# Nanobody edits against a Thermotogae cytoplasmic protein

The target is a cytoplasmic protein from Thermotogae, possibly a single domain of it.

Target sequence: MERVIVTIEASMEGTVDNFLLMRHRDVEYLKEALVTDDFERMMEIVKNLNNEGRCCGFDFIASIGTKLFAAASEKNKLAAEICVDLFSWYMTRIRTEVFGE

Starting nanobody, numbered sequentially: QVQLVESGGGLVQAGGSLRLSCAASGSISDVGVMGWYRQAPGKERELVAAIVNNRNTNYADSVKGRFTISRDNAKNTVYLQMNSLKPEDTAVYYCNFLQFRPSGGSFDEEDYWGKGTPVTVSS

Here is the predicted structure of the unmutated complex.
């Protein structure tokens, strides 16, 4: 079982904690949107994840956000389900480490 | 690099079964999506079944209950068991591996495809 280690600066710890908390909630909202085929809600949830993920050092989240946005814009439910599964998995595997500790 | 080799396709009568295999070799990551796509003549390629990170399986509605995707981690081989086959299942079946490999605090995305194995279901 492999953890995904992301190293952050101490000054960013609170910002990153909040970012990850919001992403955990995003996964739950995306699961709800999948049940109701609400593709517009999926797009709204992930529209800024590319930029926000990169800014906080989570390129995998940024990549997933881009893919999920594309899947939702095409109303491709199966592709969207796969992206949400990847996102959910990643969120259970993240461990942050503060640089210099 | 990853190489994918499909096998198990062929001709089968409606109601029959086939088992497709996709053997993966090379540098395999535990993070990714392994799956089967199919393309019928004159149609777009469609995802049939997938395993996300060796855990979650996903199926197209048209094959739920009839097809089962599985993986043998020791052999790095993904299987598609196709039961109760219908003429509508006639297509070329492609193995796909979308792999994510850690790279400097990020992931490199690698997308690999097999050459395809034809499946014909006659009535």
């Amino acid at each position: 079982m492999e953890r995904v280690i992301v190293t952050i600066e101490a000054s960013m710890e609170g910002t990153v904690d909040n970012f990850l908390l919001m992403r955990h909630r995003d996964v739950e909202y995306l699961k709800e949107a999948l049940v109701t085929d609400d593709f517009e809600r999926m797009m709204e949830i992930v529209k800024n994840l590319n930029n926000e993920g990169r800014c906080c050092g989570f390129d995998f989240i940024a990549s997933i956000g881009t893919k999920l946005f594309a899947a939702a814009s095409e109303k491709n439910k199966l592709a969207a389900e796969i992206c949400v599964d990847l996102f959910s998995w990643y969120m259970t595997r993240i461990r942050t480490e503060v640089f210099g500790e | 690099q990853v190489q994918l080799v499909e096998s198990g396709g062929g001709l089968v009568q409606a109601g029959g079964s086939l088992r497709l295999s996709c053997a993966a070799s090379g540098s395999i990551s535990d993070v990714g999506v392994m799956g089967w796509y199919r393309q019928a003549p004159g149609k777009e390629r469609e995802l049939v079944a997938a395993i996300v990170n060796n855990r979650n399986t996903n199926y197209a509605d048209s094959v739920k209950g009839r097809f089962t995707i599985s993986r043998d981690n020791a052999k790095n081989t993904v299987y598609l068991q196709m039961n109760s086959l219908k003429p509508e299942d006639t297509a070329v079946y492609y193995c796909n591996f979308l792999q994510f490999r850690p790279s400097g605090g990020s992931f490199d995305e690698e997308d690999y495809w097999g050459k395809g194995t034809p499946v014909t279901v006659s009535s």

The structures and binding effects here, however plausible, are computed rather than measured.

## CDR1, CDR2 and the helical face

The predicted effect of D30A/V52N is weaker binding than the starting design, our first running best. The binder's Asp30 has no steady contact to lose, but its Val52 rests against target Ile82, Asp85 and Leu86. A polar amide probably suits that largely greasy spot poorly, though the variant cannot be placed reliably enough to tell.

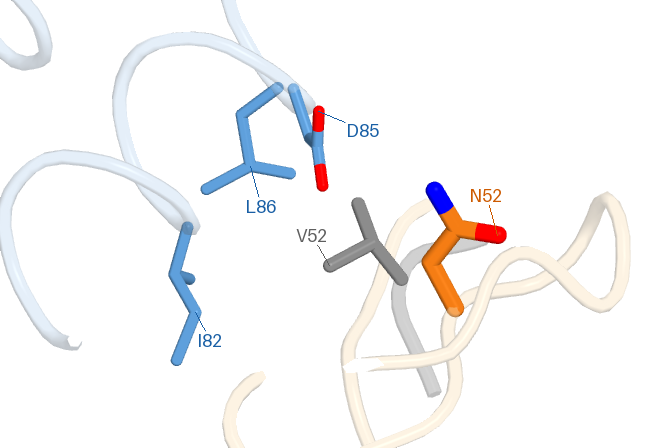
V52N overlaid on the earlier pose beside target Ile82, Asp85 and Leu86, with the old side chain gray, the new one orange and the target's residues blue. Throughout, dashed lines are the polar contacts of just the one model drawn; the text counts only contacts that most of the models share.

Set against the running best, G32A/F107L is indistinguishable in predicted binding and is not kept. The binder's Phe107 reaches target Val4, Phe60 and Tyr90, whereas leucine retains only Phe60. Binder residue 32 stops grazing target Leu86, and Val52 leaves target Ile82. The contacts do not explain why these losses cost nothing evident.

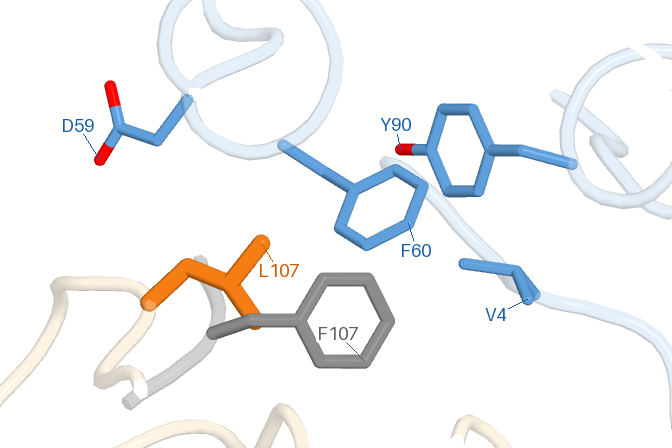
F107L with target Val4, Asp59, Phe60 and Tyr90.

Given V31A/N58R, we would expect much stronger binding, and this becomes the running best. The binder's Ala31 meets target Trp89 as valine did. At binder position 58, asparagine touched target Ile82 and hydrogen-bonded to Asp85; the longer, positive arginine lies along Glu81 and Ile82 and forms salt bridges with Glu81 and Asp85. CDR3 also gains contacts with target Phe60, Trp89 and Tyr90. Charge pairing is an attractive explanation, although the edits arrive together.

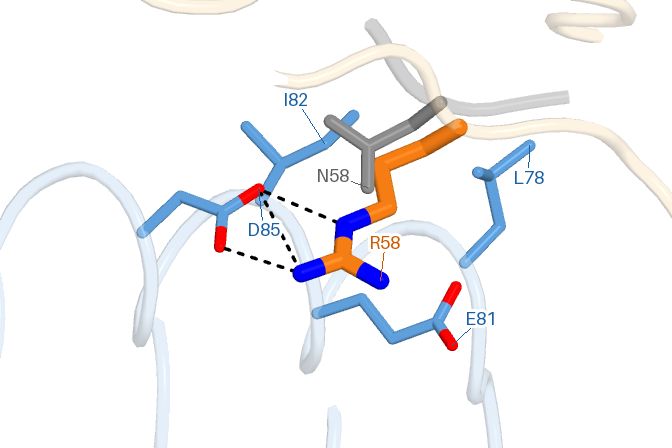
N58R with target Leu78, Glu81, Ile82 and Asp85.

For N53T/R58N, the predicted call is reduced binding. The binder's Thr53 keeps asparagine's contact with target Trp89, while Asn58 gives up the salt bridges for a hydrogen bond to target Asp85. CDR3 trades some contacts for others. The lost charge pairing seems the likelier cause.

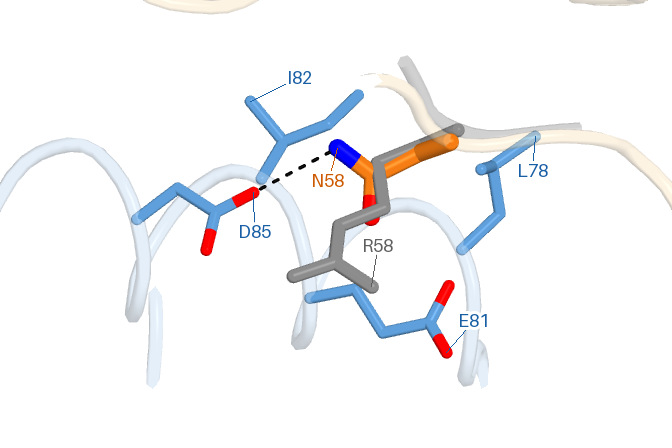
R58N with target Leu78, Glu81, Ile82 and Asp85.

The short version for V33A/V52H is far worse predicted binding. Both binder valines cover target Ile82 and Leu86, and without them no dependable docking emerges. Alanine may leave a gap, and histidine may be too bulky and polar for the patch.

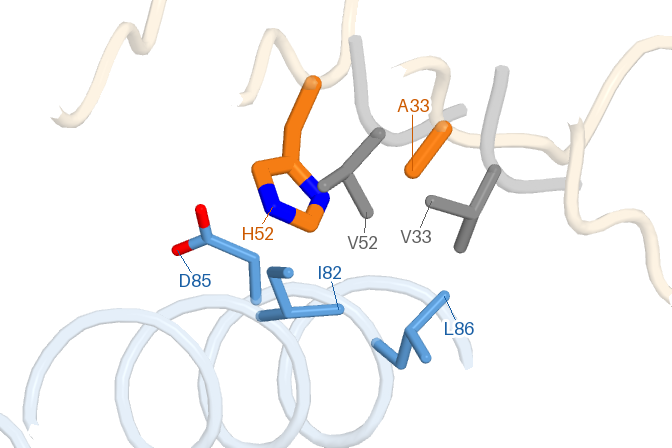
V33A/V52H with target Ile82, Asp85 and Leu86.

With D30N/V33Y, computed engagement falls below the running best. Binder position 30 stays out of contact, and Tyr33 keeps target Ile82 but loses Leu86. The binder's Arg58 also slips off target Ile82, and Ser106 loses its hydrogen bond to the backbone of target Phe60. The ring may be too large to seat here.

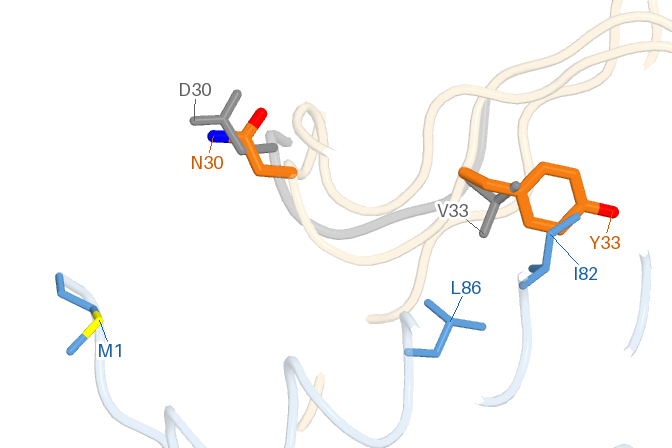
D30N/V33Y with target Met1, Ile82 and Leu86.

## The CDR3 tip and the neighbors of CDR2

The S103R variant matches the running best in predicted binding and is set aside. Neither serine nor arginine at this CDR3 position holds a contact with the target, so the new charge apparently finds no partner.

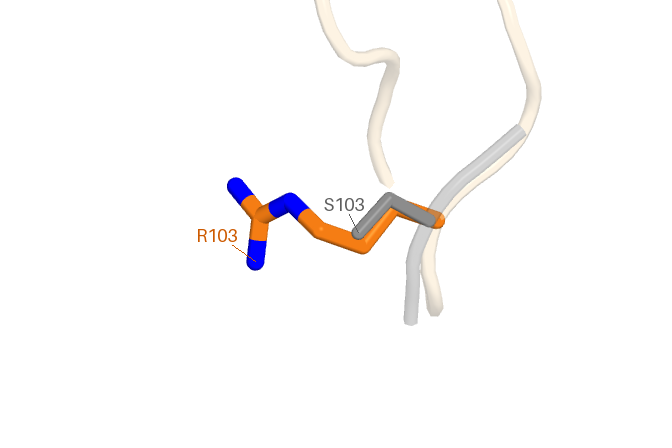
S103R, with no target residue near enough to draw.

Given V33I/N53T, the model expects improved binding, and both edits are carried forward. The binder's Ile33 touches target Ile82, and Thr53 stays against target Trp89. The pose shifts: binder residues 33 and 52 leave target Leu86, and CDR3 loses hydrogen bonds to target Tyr90 and Phe60, while its Pro102 settles against Val4, Trp89 and Tyr90. That reseating may be the benefit, but neither edit can claim it alone.

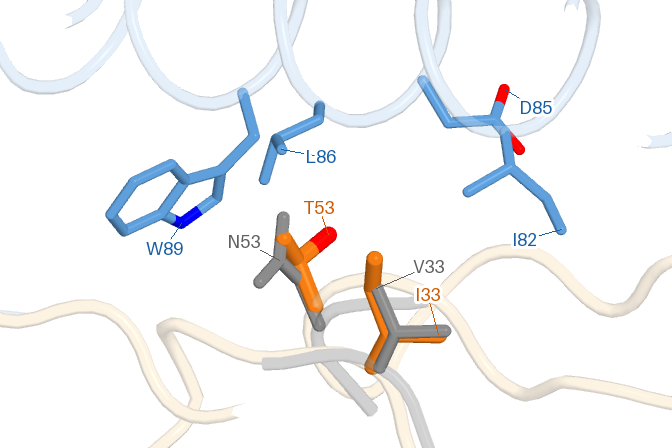
V33I/N53T with target Ile82, Asp85, Leu86 and Trp89.

The prediction for T53N/R58N is a large drop in binding. Binder residue 53 still meets target Trp89, but Asn58 again offers target Asp85 only a hydrogen bond and misses Glu81. Contacts from binder Val52 to target Leu86 and binder Glu109 to target Lys67 do not compensate. Asn58 has now fared poorly with either residue at 53, which points to the arginine's importance.

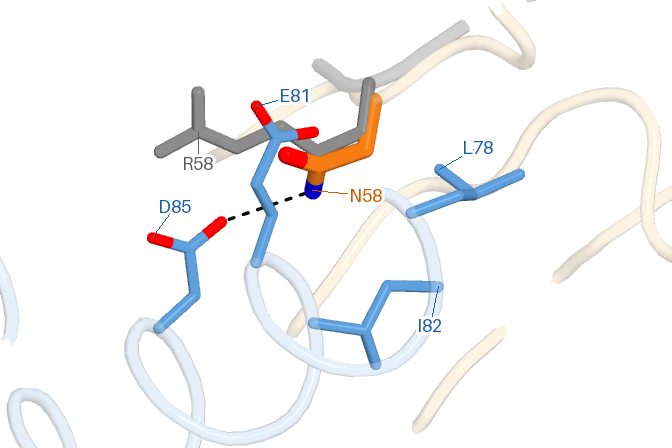
R58N with target Leu78, Glu81, Ile82 and Asp85.

In brief, R58K/Y59F is expected to bind far worse. The binder's Lys58 still lies along target Glu81 and Ile82 but forms a salt bridge only with Asp85; residue 59 skims target Leu78 either way. Binder Asn56 and Glu109 gain polar contacts, while Pro102 leaves target Val4, Trp89 and Tyr90. Lysine's compact amine may not span the acids as arginine's broad guanidinium does.

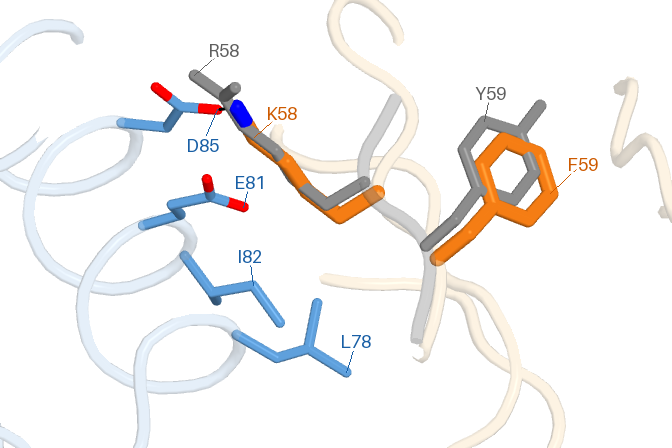
R58K/Y59F with target Leu78, Glu81, Ile82 and Asp85.

## CDR3 and the target's strand

The modelled effect of A50G/G105L is reduced engagement. Binder position 50 loses a faint touch on target Ile82. The binder's Leu105 keeps the backbone hydrogen bond to target Asp59 and adds Val6, Gly57 and Phe58, while Ile33 and Val52 regain target Leu86. These gains leave the decline unexplained; swapping glycines in and out may disturb the loops.

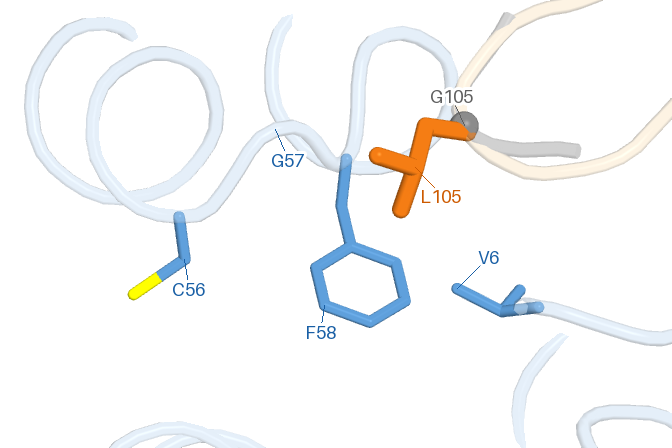
G105L with target Val6, Cys56, Gly57 and Phe58.

Against the running best, P102F is superior in predicted binding and takes its place. The binder's Phe102 meets the same target residues as proline, Val4, Phe60, Trp89 and Tyr90, but its larger ring probably fills this aromatic cluster better. Binder Ile33 and Val52 recover target Leu86, and Ser106 hydrogen-bonds to target Asp59, although Gly104 loses a backbone bond to target Ile5. Here the gain belongs to a single edit.

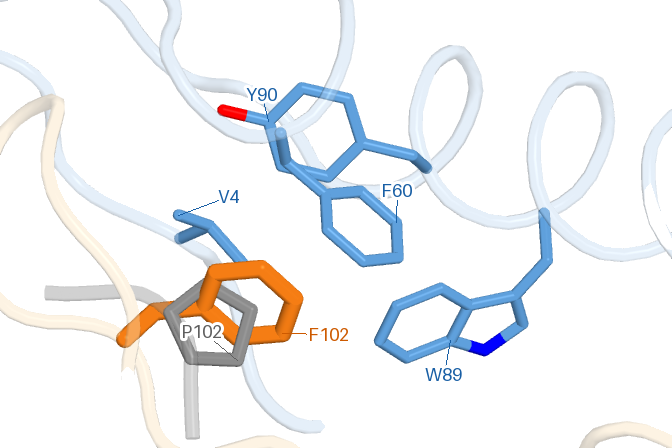
P102F with target Val4, Phe60, Trp89 and Tyr90.

Given G104L/F107I, we would expect diminished binding. The binder's Gly104 skirts target Val4, Ile5 and Val6, while leucine brushes only Ile5. Binder Ile107 keeps target Asp59 and Phe60 but loses Ser63, and Ser106 no longer bonds to Asp59. Since leucine at 107 was tolerated earlier, the cost may lie in the lost glycine or in isoleucine's branched shape.

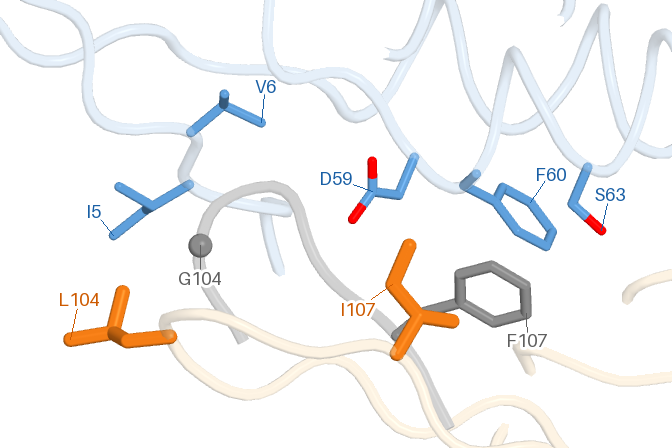
G104L/F107I with target Ile5, Val6, Asp59, Phe60 and Ser63.

For G105L/E109W, the computed call is weaker binding. The binder's Leu105 again reaches target Val6, Gly57 and Phe58, but Trp109 forfeits glutamate's salt bridge to target Lys67 and finds nothing in exchange. Binder Arg55 also approaches the like-charged target Arg93. Poorer electrostatics could contribute, as could the leucine.

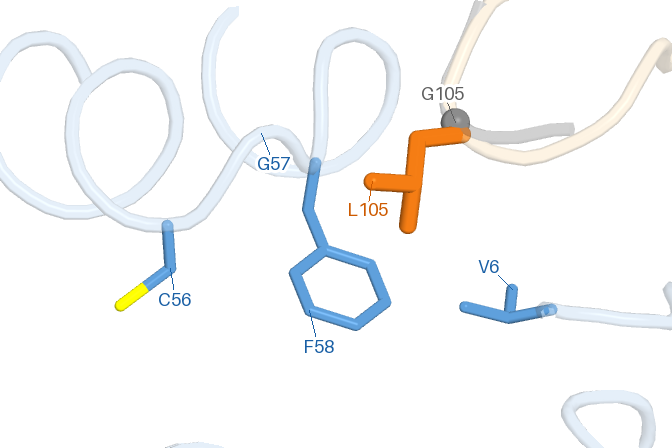
G105L with target Val6, Cys56, Gly57 and Phe58.

## The edges of the interface

The short answer for Y59F is no predicted change, so tyrosine stays. With or without its hydroxyl, this binder ring only grazes target Leu78. That suggests lysine drove the earlier R58K/Y59F decline, though the background now differs.

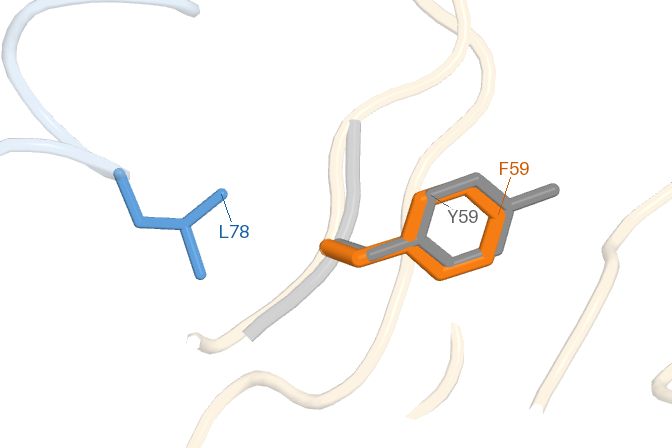
Y59F with target Leu78.

With I33A/G105W, predicted engagement is reduced. The binder's Ala33 loses target Leu86 and scarcely reaches Ile82. Binder Trp105 spreads over target Val6, Ile8, Gly57 and Phe58 and hydrogen-bonds to Thr7's backbone, but its own backbone bond to Asp59 is gone, as is Ser106's bond. Binder Arg58 also leaves target Ile82. The added surface apparently cannot repay these losses.

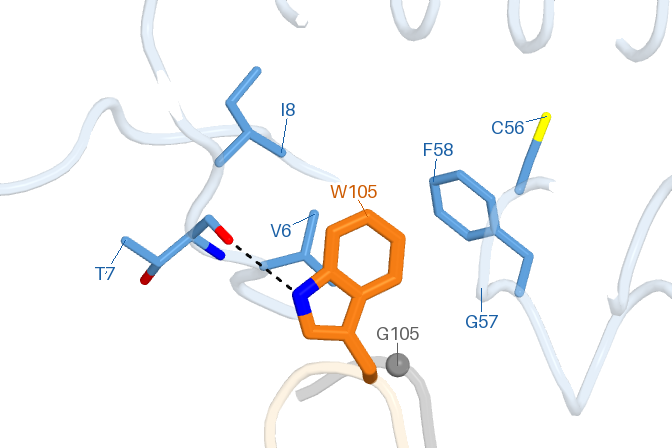
G105W with target Val6, Thr7, Ile8, Cys56, Gly57 and Phe58.

Compared with the running best, A31L/S106I is inferior in modelled binding. The binder's Leu31 touches target Trp89 just as alanine does. Binder Ile106 lacks serine's hydroxyl and cannot bond to target Asp59, and Gly105's backbone bond to that residue disappears too. Loosening this polar anchor is a plausible cause.

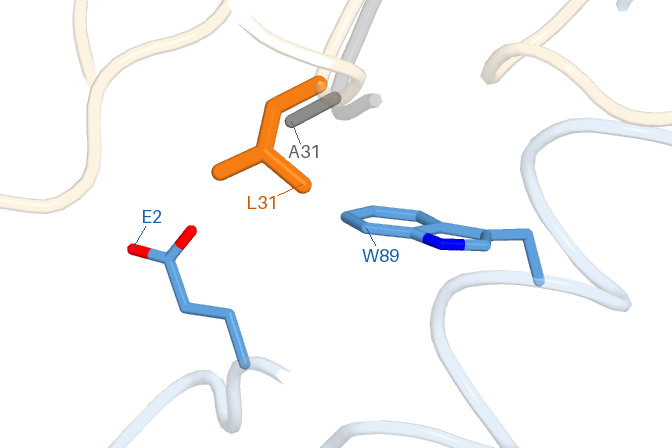
A31L with target Glu2 and Trp89.

Given R55K, the model expects unaltered binding, and arginine stays. The binder's Arg55 only brushes target Trp89 and Thr92, while lysine keeps the charge and makes no lasting contact, so little seems to depend on the choice.

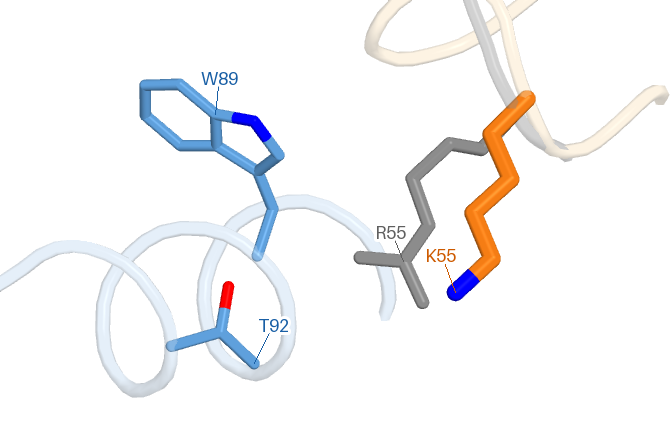
R55K with target Trp89 and Thr92.

## The whole interface

The best design overall carries V31A/V33I/N53T/N58R/P102F. It is predicted to bind far better than the start, with a confidently modelled interface.

Final sequence: QVQLVESGGGLVQAGGSLRLSCAASGSISDAGIMGWYRQAPGKERELVAAIVTNRNTRYADSVKGRFTISRDNAKNTVYLQMNSLKPEDTAVYYCNFLQFRFSGGSFDEEDYWGKGTPVTVSS

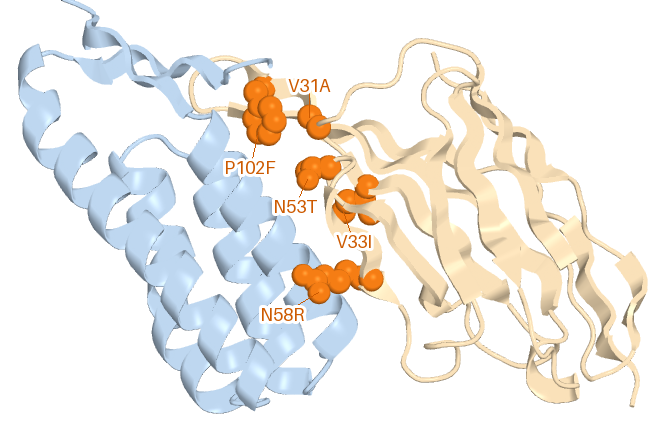
The final complex, with the target pale blue, the binder pale orange and side chains that differ from the start as orange spheres.

The predictions favor a binder that pairs an acidic patch with neighboring hydrophobic surfaces. Target Glu81 and Asp85 are best served by arginine at binder position 58, rather than asparagine or lysine. Target Ile82 and Leu86 suit medium, branched aliphatic residues, binder Ile33 and Val52. The target's Val4, Phe60, Trp89 and Tyr90 cluster favors phenylalanine at binder 102, with Phe100 and Phe107 alongside on Phe60 and the modest Ala31 and Thr53 against Trp89.

At the margin, the favored design keeps binder Gly105 and Ser106 bonded to target Asp59, and binder Glu109 paired with target Lys67. Though the evidence comes from paired edits, the predictions argue against alanine or tyrosine at binder 33, polar residues at 52, and bulk in place of the glycines at 104 and 105, even where it adds contacts. The substitutions tried at binder 55, 59 and 103 make little predicted difference.